# Side-chain replacements in a minibinder against a lipocalin-like protein

The target was a lipocalin-like domain-containing protein from Flavobacteriaceae.

Target sequence: MNKKILFFLFGIVLLGCAKNNPEEQLEHLTGYWEIDRVEITEDSVINYKVNATVDYIEFDGEEGFRKKVKPQFDGSYKTSEDIEEISAQIENDSLRLHYKTPFDEWTETVISAEEDKFSVLNRDGKIYHYTKFTSLLDENEEEK

Starting minibinder, 75 residues: QSYEERAVLFYKYVAKIFKALEEDDEEKAESIAKELVEEFSRKEVIEFQEEAQDFIVSEKAYLALMFIYKEMLKQ

Computed backbone of the complex, before any changes:
Amino acid sequence: MNKKILFFLFGIVLLGCAKNNPEEQLEHLTGYWEIDRVEITEDSVINYKVNATVDYIEFDGEEGFRKKVKPQFDGSYKTSEDIEEISAQIENDSLRLHYKTPFDEWTETVISAEEDKFSVLNRDGKIYHYTKFTSLLDENEEEK
Amino acid sequence: QSYEERAVLFYKYVAKIFKALEEDDEEKAESIAKELVEEFSRKEVIEFQEEAQDFIVSEKAYLALMFIYKEMLKQ
Repeated sequence: MNKKILFFLFGIVLLGCAKNNPEEQLEHLTGYWEIDRVEITEDSVINYKVNATVDYIEFDGEEGFRKKVKPQFDGSYKTSEDIEEISAQIENDSLRLHYKTPFDEWTETVISAEEDKFSVLNRDGKIYHYTKFTSLLDENEEEK
Repeated sequence: QSYEERAVLFYKYVAKIFKALEEDDEEKAESIAKELVEEFSRKEVIEFQEEAQDFIVSEKAYLALMFIYKEMLKQ
């Protein structure tokens, strides 16, 4: 095998590094989420053991919203009146979430999204890591 | 123990969690929340928390309740 063919095949293998695709990422975002940690830099991370609020995200197709909710001990949620509208767009093989309120617009880029966690690069340059929140009502409904 | 005695004990636990959070001691807050859920049933926590709704007036007081919430989820 000549050296140019071997180098080409080696380069192809390196370019094939896996990450979940943007359409799959979007399918995971609907749900109740709490912040787990924020990466300020690679050497500066803020960890959160307990949060006073939870983020509820809902998508119907590429259109959705986010709102802050407060879990209640009966398993319900108390909601706020403030809703951030979200338009999901796939650009350059990345899922981008375009947020809109009456007073502001911004974009976050999804880094990863799975059934129980996701992370985003925020416009402030920090990486926000979320984990799935399970309420006391959801726990009772699982039967096990 | 009477209902009122149980309620007072519950509120003493919540006050201790709140004080630990005022001191920025989340490890202590977590430890006290764990003791609370070992002492009280889920039904008791819900009942006493619902009766205390009028007295929860700050974000940090609500955060103290969320430490209890998290310990209940671990059960």

The site combined target strands and loops, with nonpolar residues (Val50, Ala52, Pro71, Phe73, Phe133, Leu136) alongside charged ones (Glu34, Lys49, Lys70, Asp74). Binder helix 4 supplied most of the contacts, assisted by helices 2 and 3.

All structures and binding changes were computed, not measured. Each trial modified the template, meaning the best design up to that point.

## Trial 1

Glu59→Tyr and Tyr69→Leu, both in helix 4, gave a large predicted loss of affinity. Glu59 had rested against target Ala52, while Tyr69 had contacted target Pro71, Phe73, Phe133 and Ser135 and hydrogen-bonded to the Leu136 backbone. A leucine side chain cannot form that bond, a possible cause, but the variant had no reliable pose to examine.

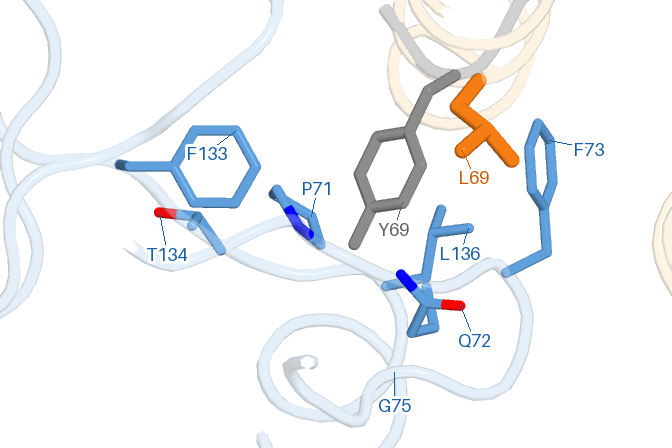
Tyr69→Leu (old side chain gray, new orange) overlaid on the template pose, with target residues including Pro71, Phe73 and Leu136 in blue. The close-ups each come from a single predicted structure, whose polar contacts are dashed; the text goes by what most predictions agree on, which may be fewer bonds.

## Trial 2

Predicted affinity decreased sharply with Phe67→Leu and Tyr69→Ser. In helix 4, Phe67 had covered target Val50. Removing both aromatic rings probably left too little nonpolar contact, although the binder's placement was too uncertain to confirm this.

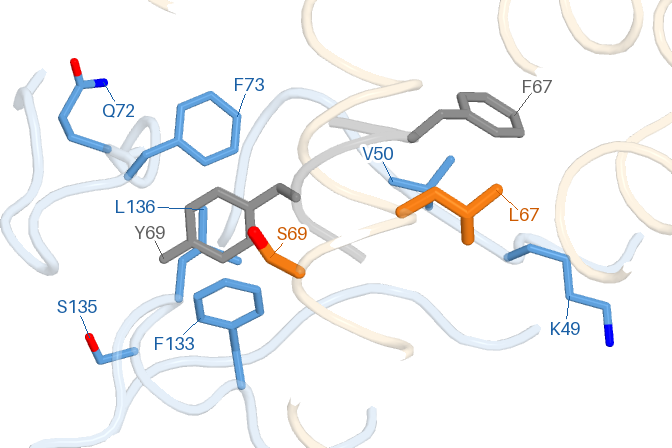
Tyr69→Ser and Phe67→Leu beside target Val50, Phe73 and Phe133.

## Trial 3

Arg42→Ile in helix 3 and Leu73→Val in helix 4 were predicted to strengthen binding, and this variant became the template. Position 42 exchanged a salt bridge with target Glu139 for a glancing contact with Leu136. Val73 kept its predecessor's packing against target Leu136 and added Thr134. That packing may have helped, but neither replacement was tested alone.

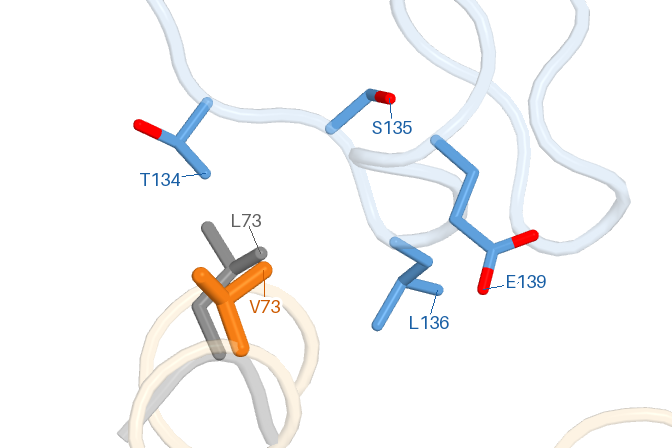
Leu73→Val near target Thr134 and Leu136.

## Trial 4

Asp24→Gly with Tyr69→Arg produced a large predicted loss. Asp24 lay in a binder loop with no consistent target contact, whereas Tyr69 had spanned target Phe73 and Phe133. No dependable pose emerged, so added loop flexibility and loss of the ring both remained possible explanations.

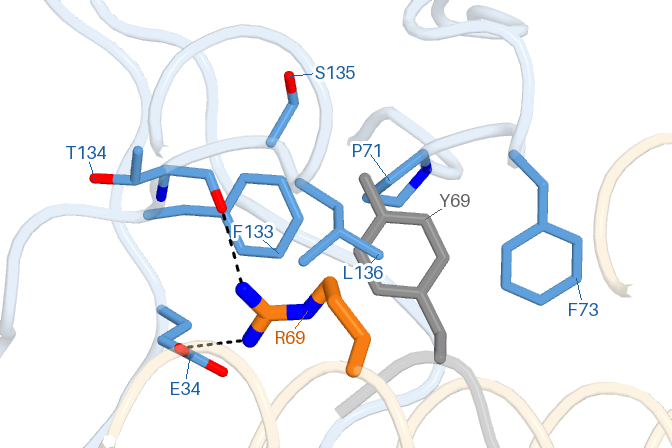
Tyr69→Arg among target Glu34, Phe73 and Phe133.

## Trial 5

Tyr62→Phe and Leu63→His in helix 4 greatly decreased predicted affinity. Tyr62 had hydrogen-bonded to the backbone of target Pro71, and Leu63 had nestled against target Val50, Asn51 and Ala52. Phenylalanine lacks the bonding hydroxyl and histidine is more polar than leucine, so either could explain why the binder found no clear position.

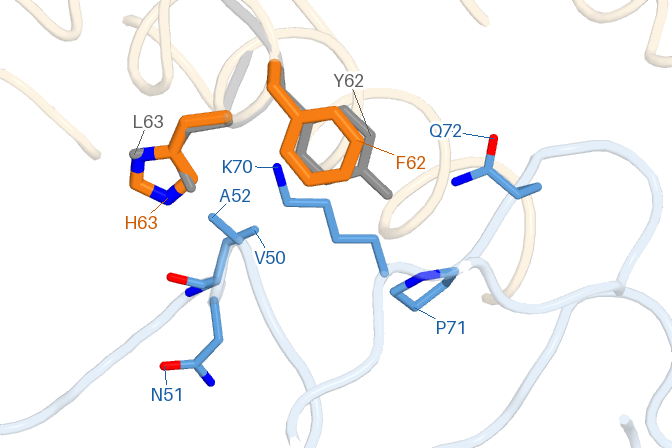
Tyr62→Phe and Leu63→His overlaid on the template pose, near target Val50, Ala52 and Pro71.

## Trial 6

Glu30→His in helix 2, together with Phe67→Val, was predicted to weaken binding. Position 30 lost its salt bridge to target Lys49, although binder Glu26 formed one instead. Val67 still touched target Val50, but binder Glu59, Tyr62 and Leu65 each lost an interaction, suggesting that helix 4 sat less snugly.

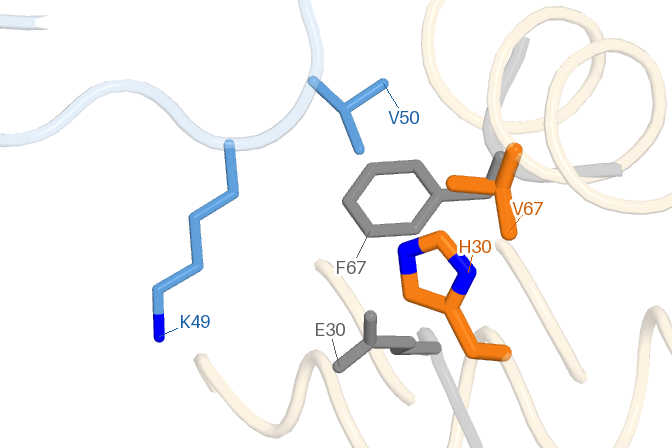
Phe67→Val and Glu30→His beside target Lys49 and Val50.

## Trial 7

A large predicted loss followed Leu65→Ala and Tyr69→Val. Both original helix 4 residues had lain against target Phe73. Shortening them plausibly uncovered that ring, though the complex could not be modelled with confidence.

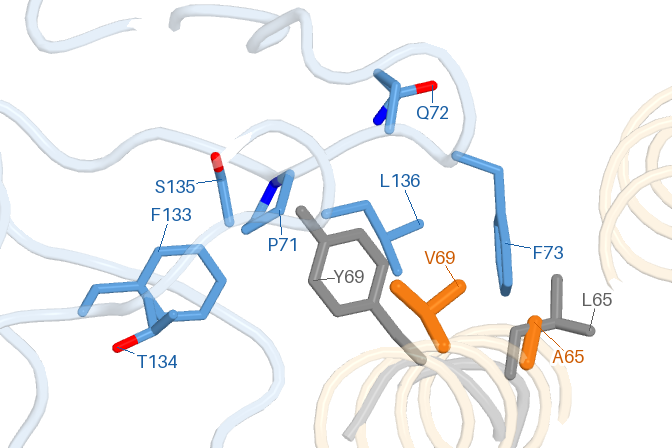
Tyr69→Val and Leu65→Ala overlaid on the template pose, near target Phe73 and Phe133.

## Trial 8

With Glu30→Asn and Glu59→Ala, predicted affinity decreased steeply. In the template, these glutamates had formed salt bridges with target Lys49 and Lys70, respectively. The variant had no well-defined pose, perhaps because neutral side chains removed both attractions at once.

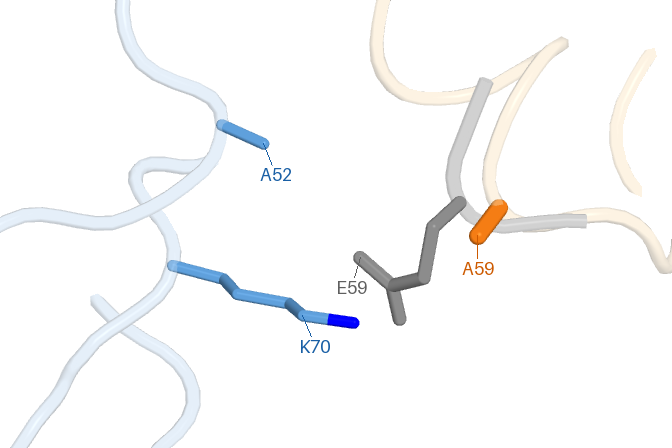
Glu59→Ala overlaid on the template pose, near target Ala52 and Lys70.

## Trial 9

Ile42→Arg with Tyr69→Arg produced a large predicted gain, and both were carried forward. Arg69 formed a salt bridge with target Glu34, hydrogen-bonded to the Thr134 backbone and lay against Phe133 and Leu136. Arg42 bonded to the backbone of target Leu136. Arginine seemed to suit this region because its long stem can pack while its charged tip reaches oxygen atoms.

The binder also shifted, bringing its Val45 and Ile46 onto target Leu136 and giving up, among other contacts, the salt bridge from Glu59 to target Lys70. Because Tyr69→Arg had also appeared in trial 4, its effect apparently depended on having Arg42, retaining Asp24, or both.

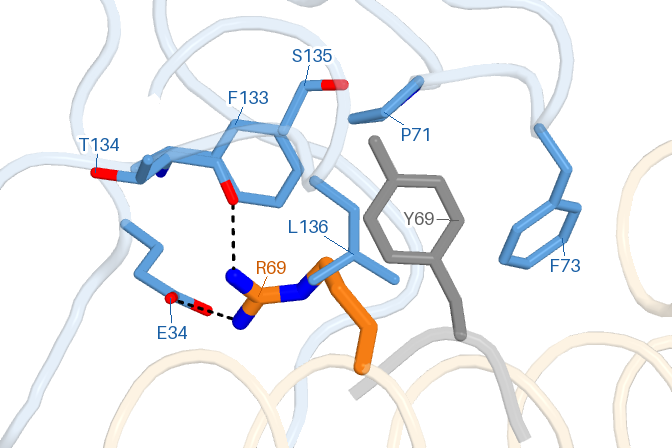
Tyr69→Arg with target Glu34, Phe133, Thr134 and Leu136.

## Trial 10

Glu26→Pro and Phe67→Leu were predicted to weaken binding greatly. Both original residues had leaned on target Lys49; Pro26 only grazed it, and Leu67 reached just target Val50. Binder Arg42 also lost its backbone hydrogen bond. Proline may have distorted helix 2, while leucine offered less surface than the ring.

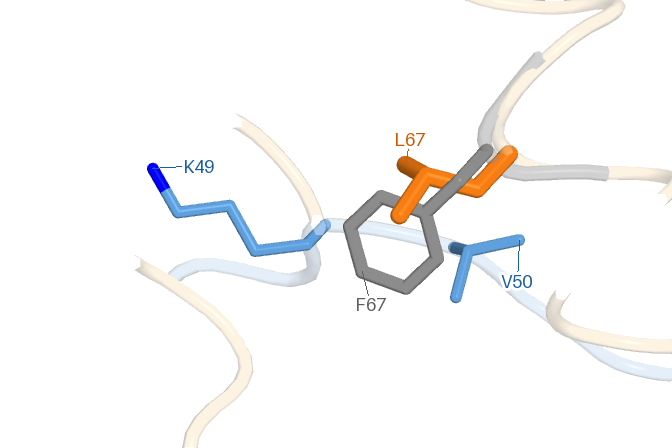
Phe67→Leu beside target Lys49 and Val50.

## Trial 11

The pair Glu50→Leu and Arg69→Trp brought a large predicted loss. Leu50, in helix 3, kept contact with target Asp74 and added Phe73. Trp69 met target Phe73 and Leu136 but lacked the bonds to Glu34 and Thr134. Although binder Lys70 took over the salt bridge, Arg42 lost its hold on target Leu136, suggesting that the bulky ring fitted poorly beside this loop.

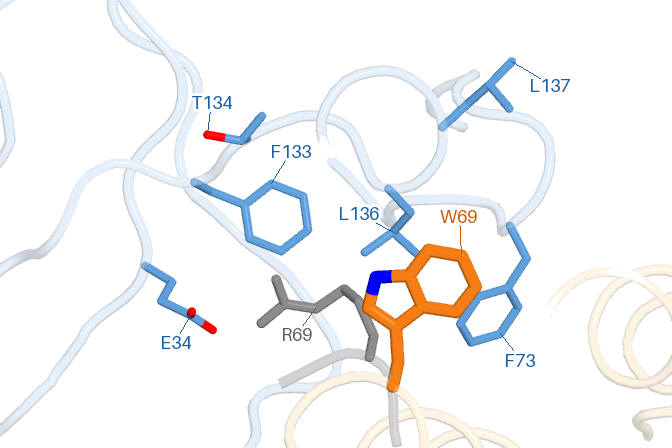
Arg69→Trp among target Glu34, Phe73 and Leu136.

## Trial 12

Predicted affinity decreased markedly with Glu26→Lys and Ile56→Thr. Glu26 had adjoined target Lys49, and Ile56, in a binder loop, had covered target Phe73. Repulsion between lysines and reduced nonpolar packing were both plausible, but there was no trustworthy pose to distinguish them.

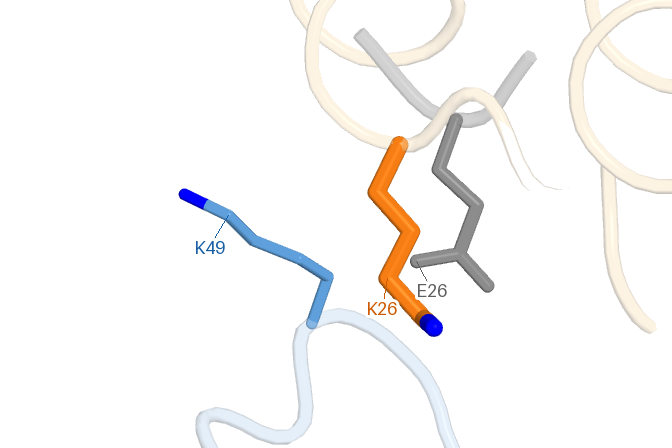
Glu26→Lys beside target Lys49.

## Trial 13

Glu27→Met and Arg42→Gln caused a large predicted loss. Methionine could not preserve the salt bridge from Glu27, in helix 2, to target Lys49. Glutamine, shorter than arginine and neutral, may have engaged target Leu136 and Glu139 less well. The binding geometry remained unresolved.

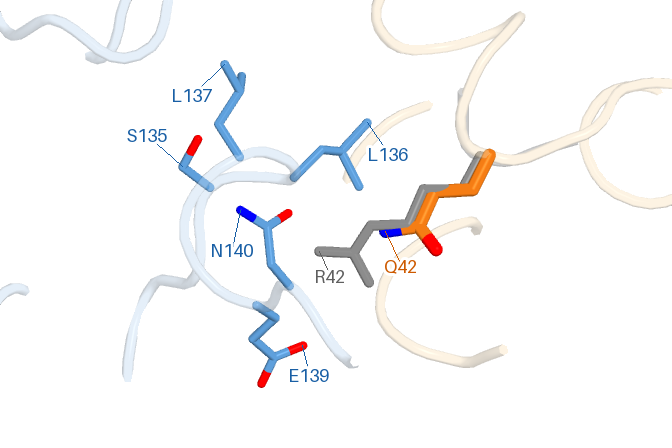
Arg42→Gln overlaid on the template pose, near target Leu136 and Glu139.

## Trial 14

Combining Arg42→Met with Leu63→Ser was predicted to weaken binding severely. Methionine lacks arginine's hydrogen-bonding tip, and small, polar serine probably could not replace leucine across target Val50, Asn51 and Ala52. No credible pose was available to check either explanation.

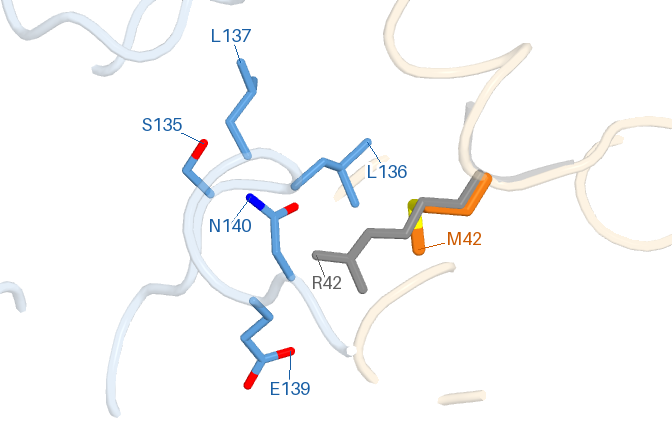
Arg42→Met overlaid on the template pose, near target Leu136 and Glu139.

## Trial 15

Arg42→Phe and Glu50→Val decreased predicted affinity. Binder Val50 retained contact with target Asp74. Phe42 lay against target Leu136, Glu139 and Asn140 but made no backbone hydrogen bond, and binder Val45 lost contact with Leu136. Aromatic packing apparently did not compensate.

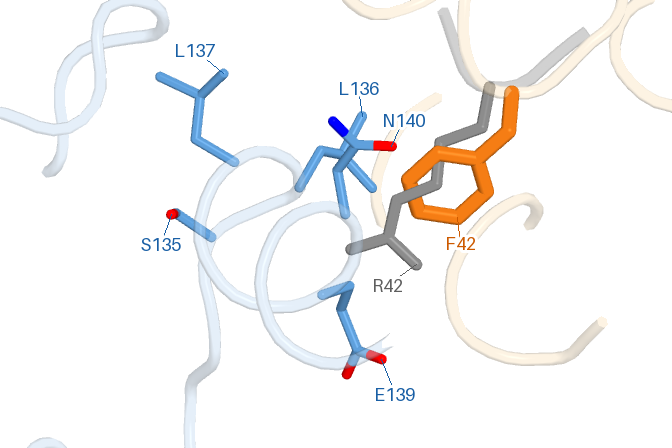
Arg42→Phe with target Leu136, Glu139 and Asn140.

## Trial 16

For Tyr62→Phe and Phe67→Gln, the predicted loss was large. The pair removed the hydroxyl suited to the backbone of target Pro71 and the ring covering target Lys49 and Val50, leaving the pose uncertain. As in trial 5, the hydroxyl's contribution was not isolated.

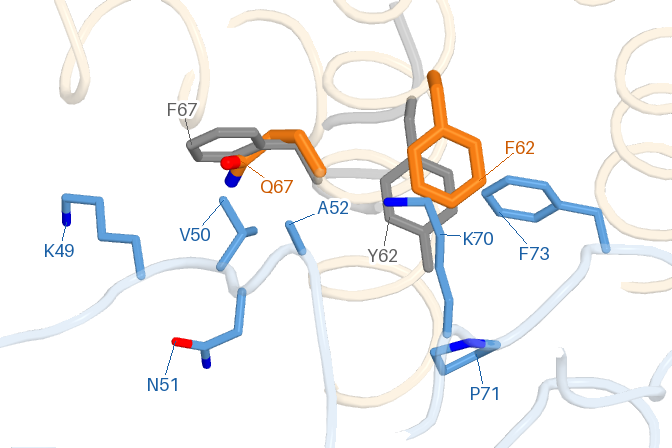
Tyr62→Phe and Phe67→Gln overlaid on the template pose, near target Lys49, Val50 and Pro71.

## Trial 17

Predicted affinity increased with Glu50→Ile and Val73→Leu, and both entered the template. Ile50 contacted target Asp74 as glutamate had, but without placing two negative charges together. Leu73 packed against target Thr134 and Leu136, which valine had only brushed in the shifted pose. Reduced repulsion, fuller packing or both could account for the gain.

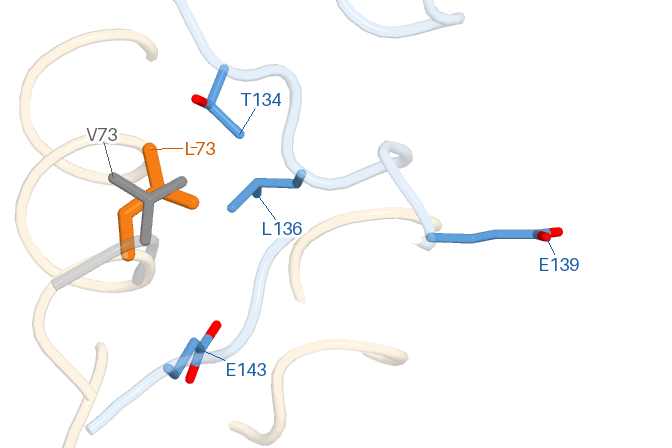
Val73→Leu near target Thr134 and Leu136.

## Trial 18

Glu27→Trp and Arg69→His left predicted affinity essentially unchanged, so the template was retained. Trp27 traded a salt bridge with target Lys49 for packing against it. His69 preserved the contacts with target Phe133 and Leu136 and the Thr134 backbone bond, while binder Lys70 took over the bridge to target Glu34. The contrast with tryptophan in trial 11 suggested that the backbone bond mattered.

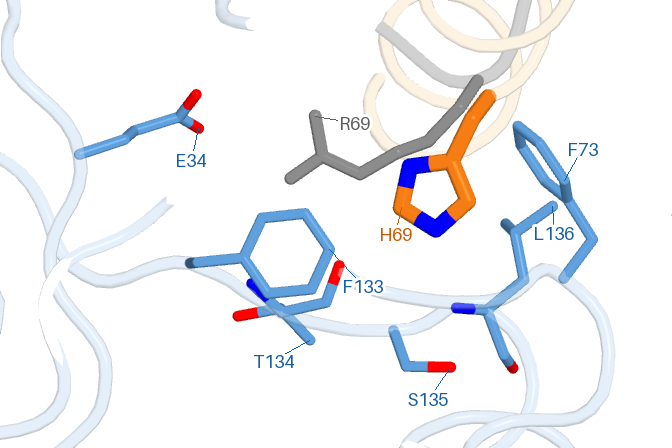
Arg69→His among target Glu34, Phe133 and Thr134.

## Trial 19

Ile50→Lys and Arg69→Glu led to a large predicted loss. Lysine might have been expected to suit target Asp74, but Glu69 put a negative charge where arginine had paired with target Glu34. Repulsion there was a likely cause, although the binder could not be placed reliably.

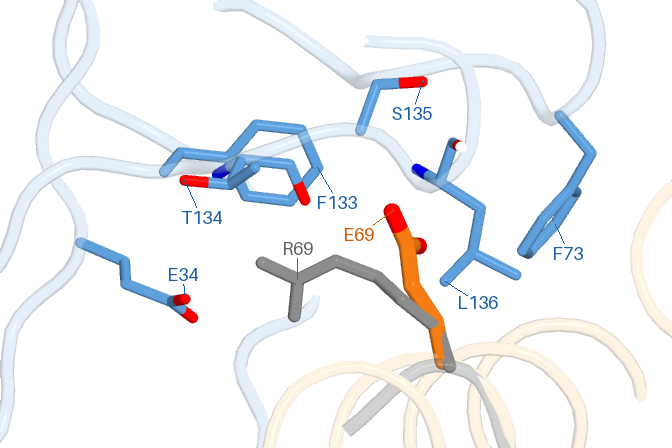
Arg69→Glu overlaid on the template pose, near target Glu34 and Thr134.

## The final design

The best design came from trial 17 and was predicted to bind far more strongly than the start. Positions 42 and 73 had returned to their starting residues, leaving Glu50→Ile and Tyr69→Arg as the net replacements.

Final sequence: QSYEERAVLFYKYVAKIFKALEEDDEEKAESIAKELVEEFSRKEVIEFQIEAQDFIVSEKAYLALMFIRKEMLKQ

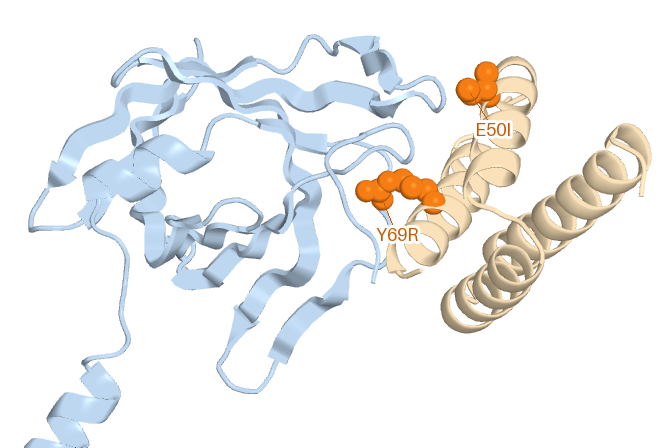
The final complex, with the target pale blue, the binder pale orange and the changed side chains, Ile50 and Arg69, as orange spheres.

## What the target wanted from a binder

Because replacements came in pairs, preferences at single positions remained inferences. Along helix 4, the predictions favored substantial nonpolar side chains: Leu63 and Phe67 over target Val50, Leu65 against target Phe73, and Tyr62 with its hydroxyl available to the backbone of target Pro71. An aliphatic residue suited position 73, with the better size possibly depending on the pose.

At the target loop from Phe133 to Leu136, they favored side chains that both packed and donated hydrogen bonds to the backbone. Arg42 with Arg69 did this best, and histidine was tolerated at 69. Elsewhere, they favored acidic residues at 26, 27 and 30 around target Lys49, although Trp27 was accommodated, and isoleucine at 50 beside target Asp74.

The predictions disfavored variants with small, aliphatic or acidic residues or tryptophan at 69, polar residues at 63, smaller residues at 67, or proline or lysine at 26. Once Arg69 was present, every variant that replaced Arg42 was also predicted to bind more weakly.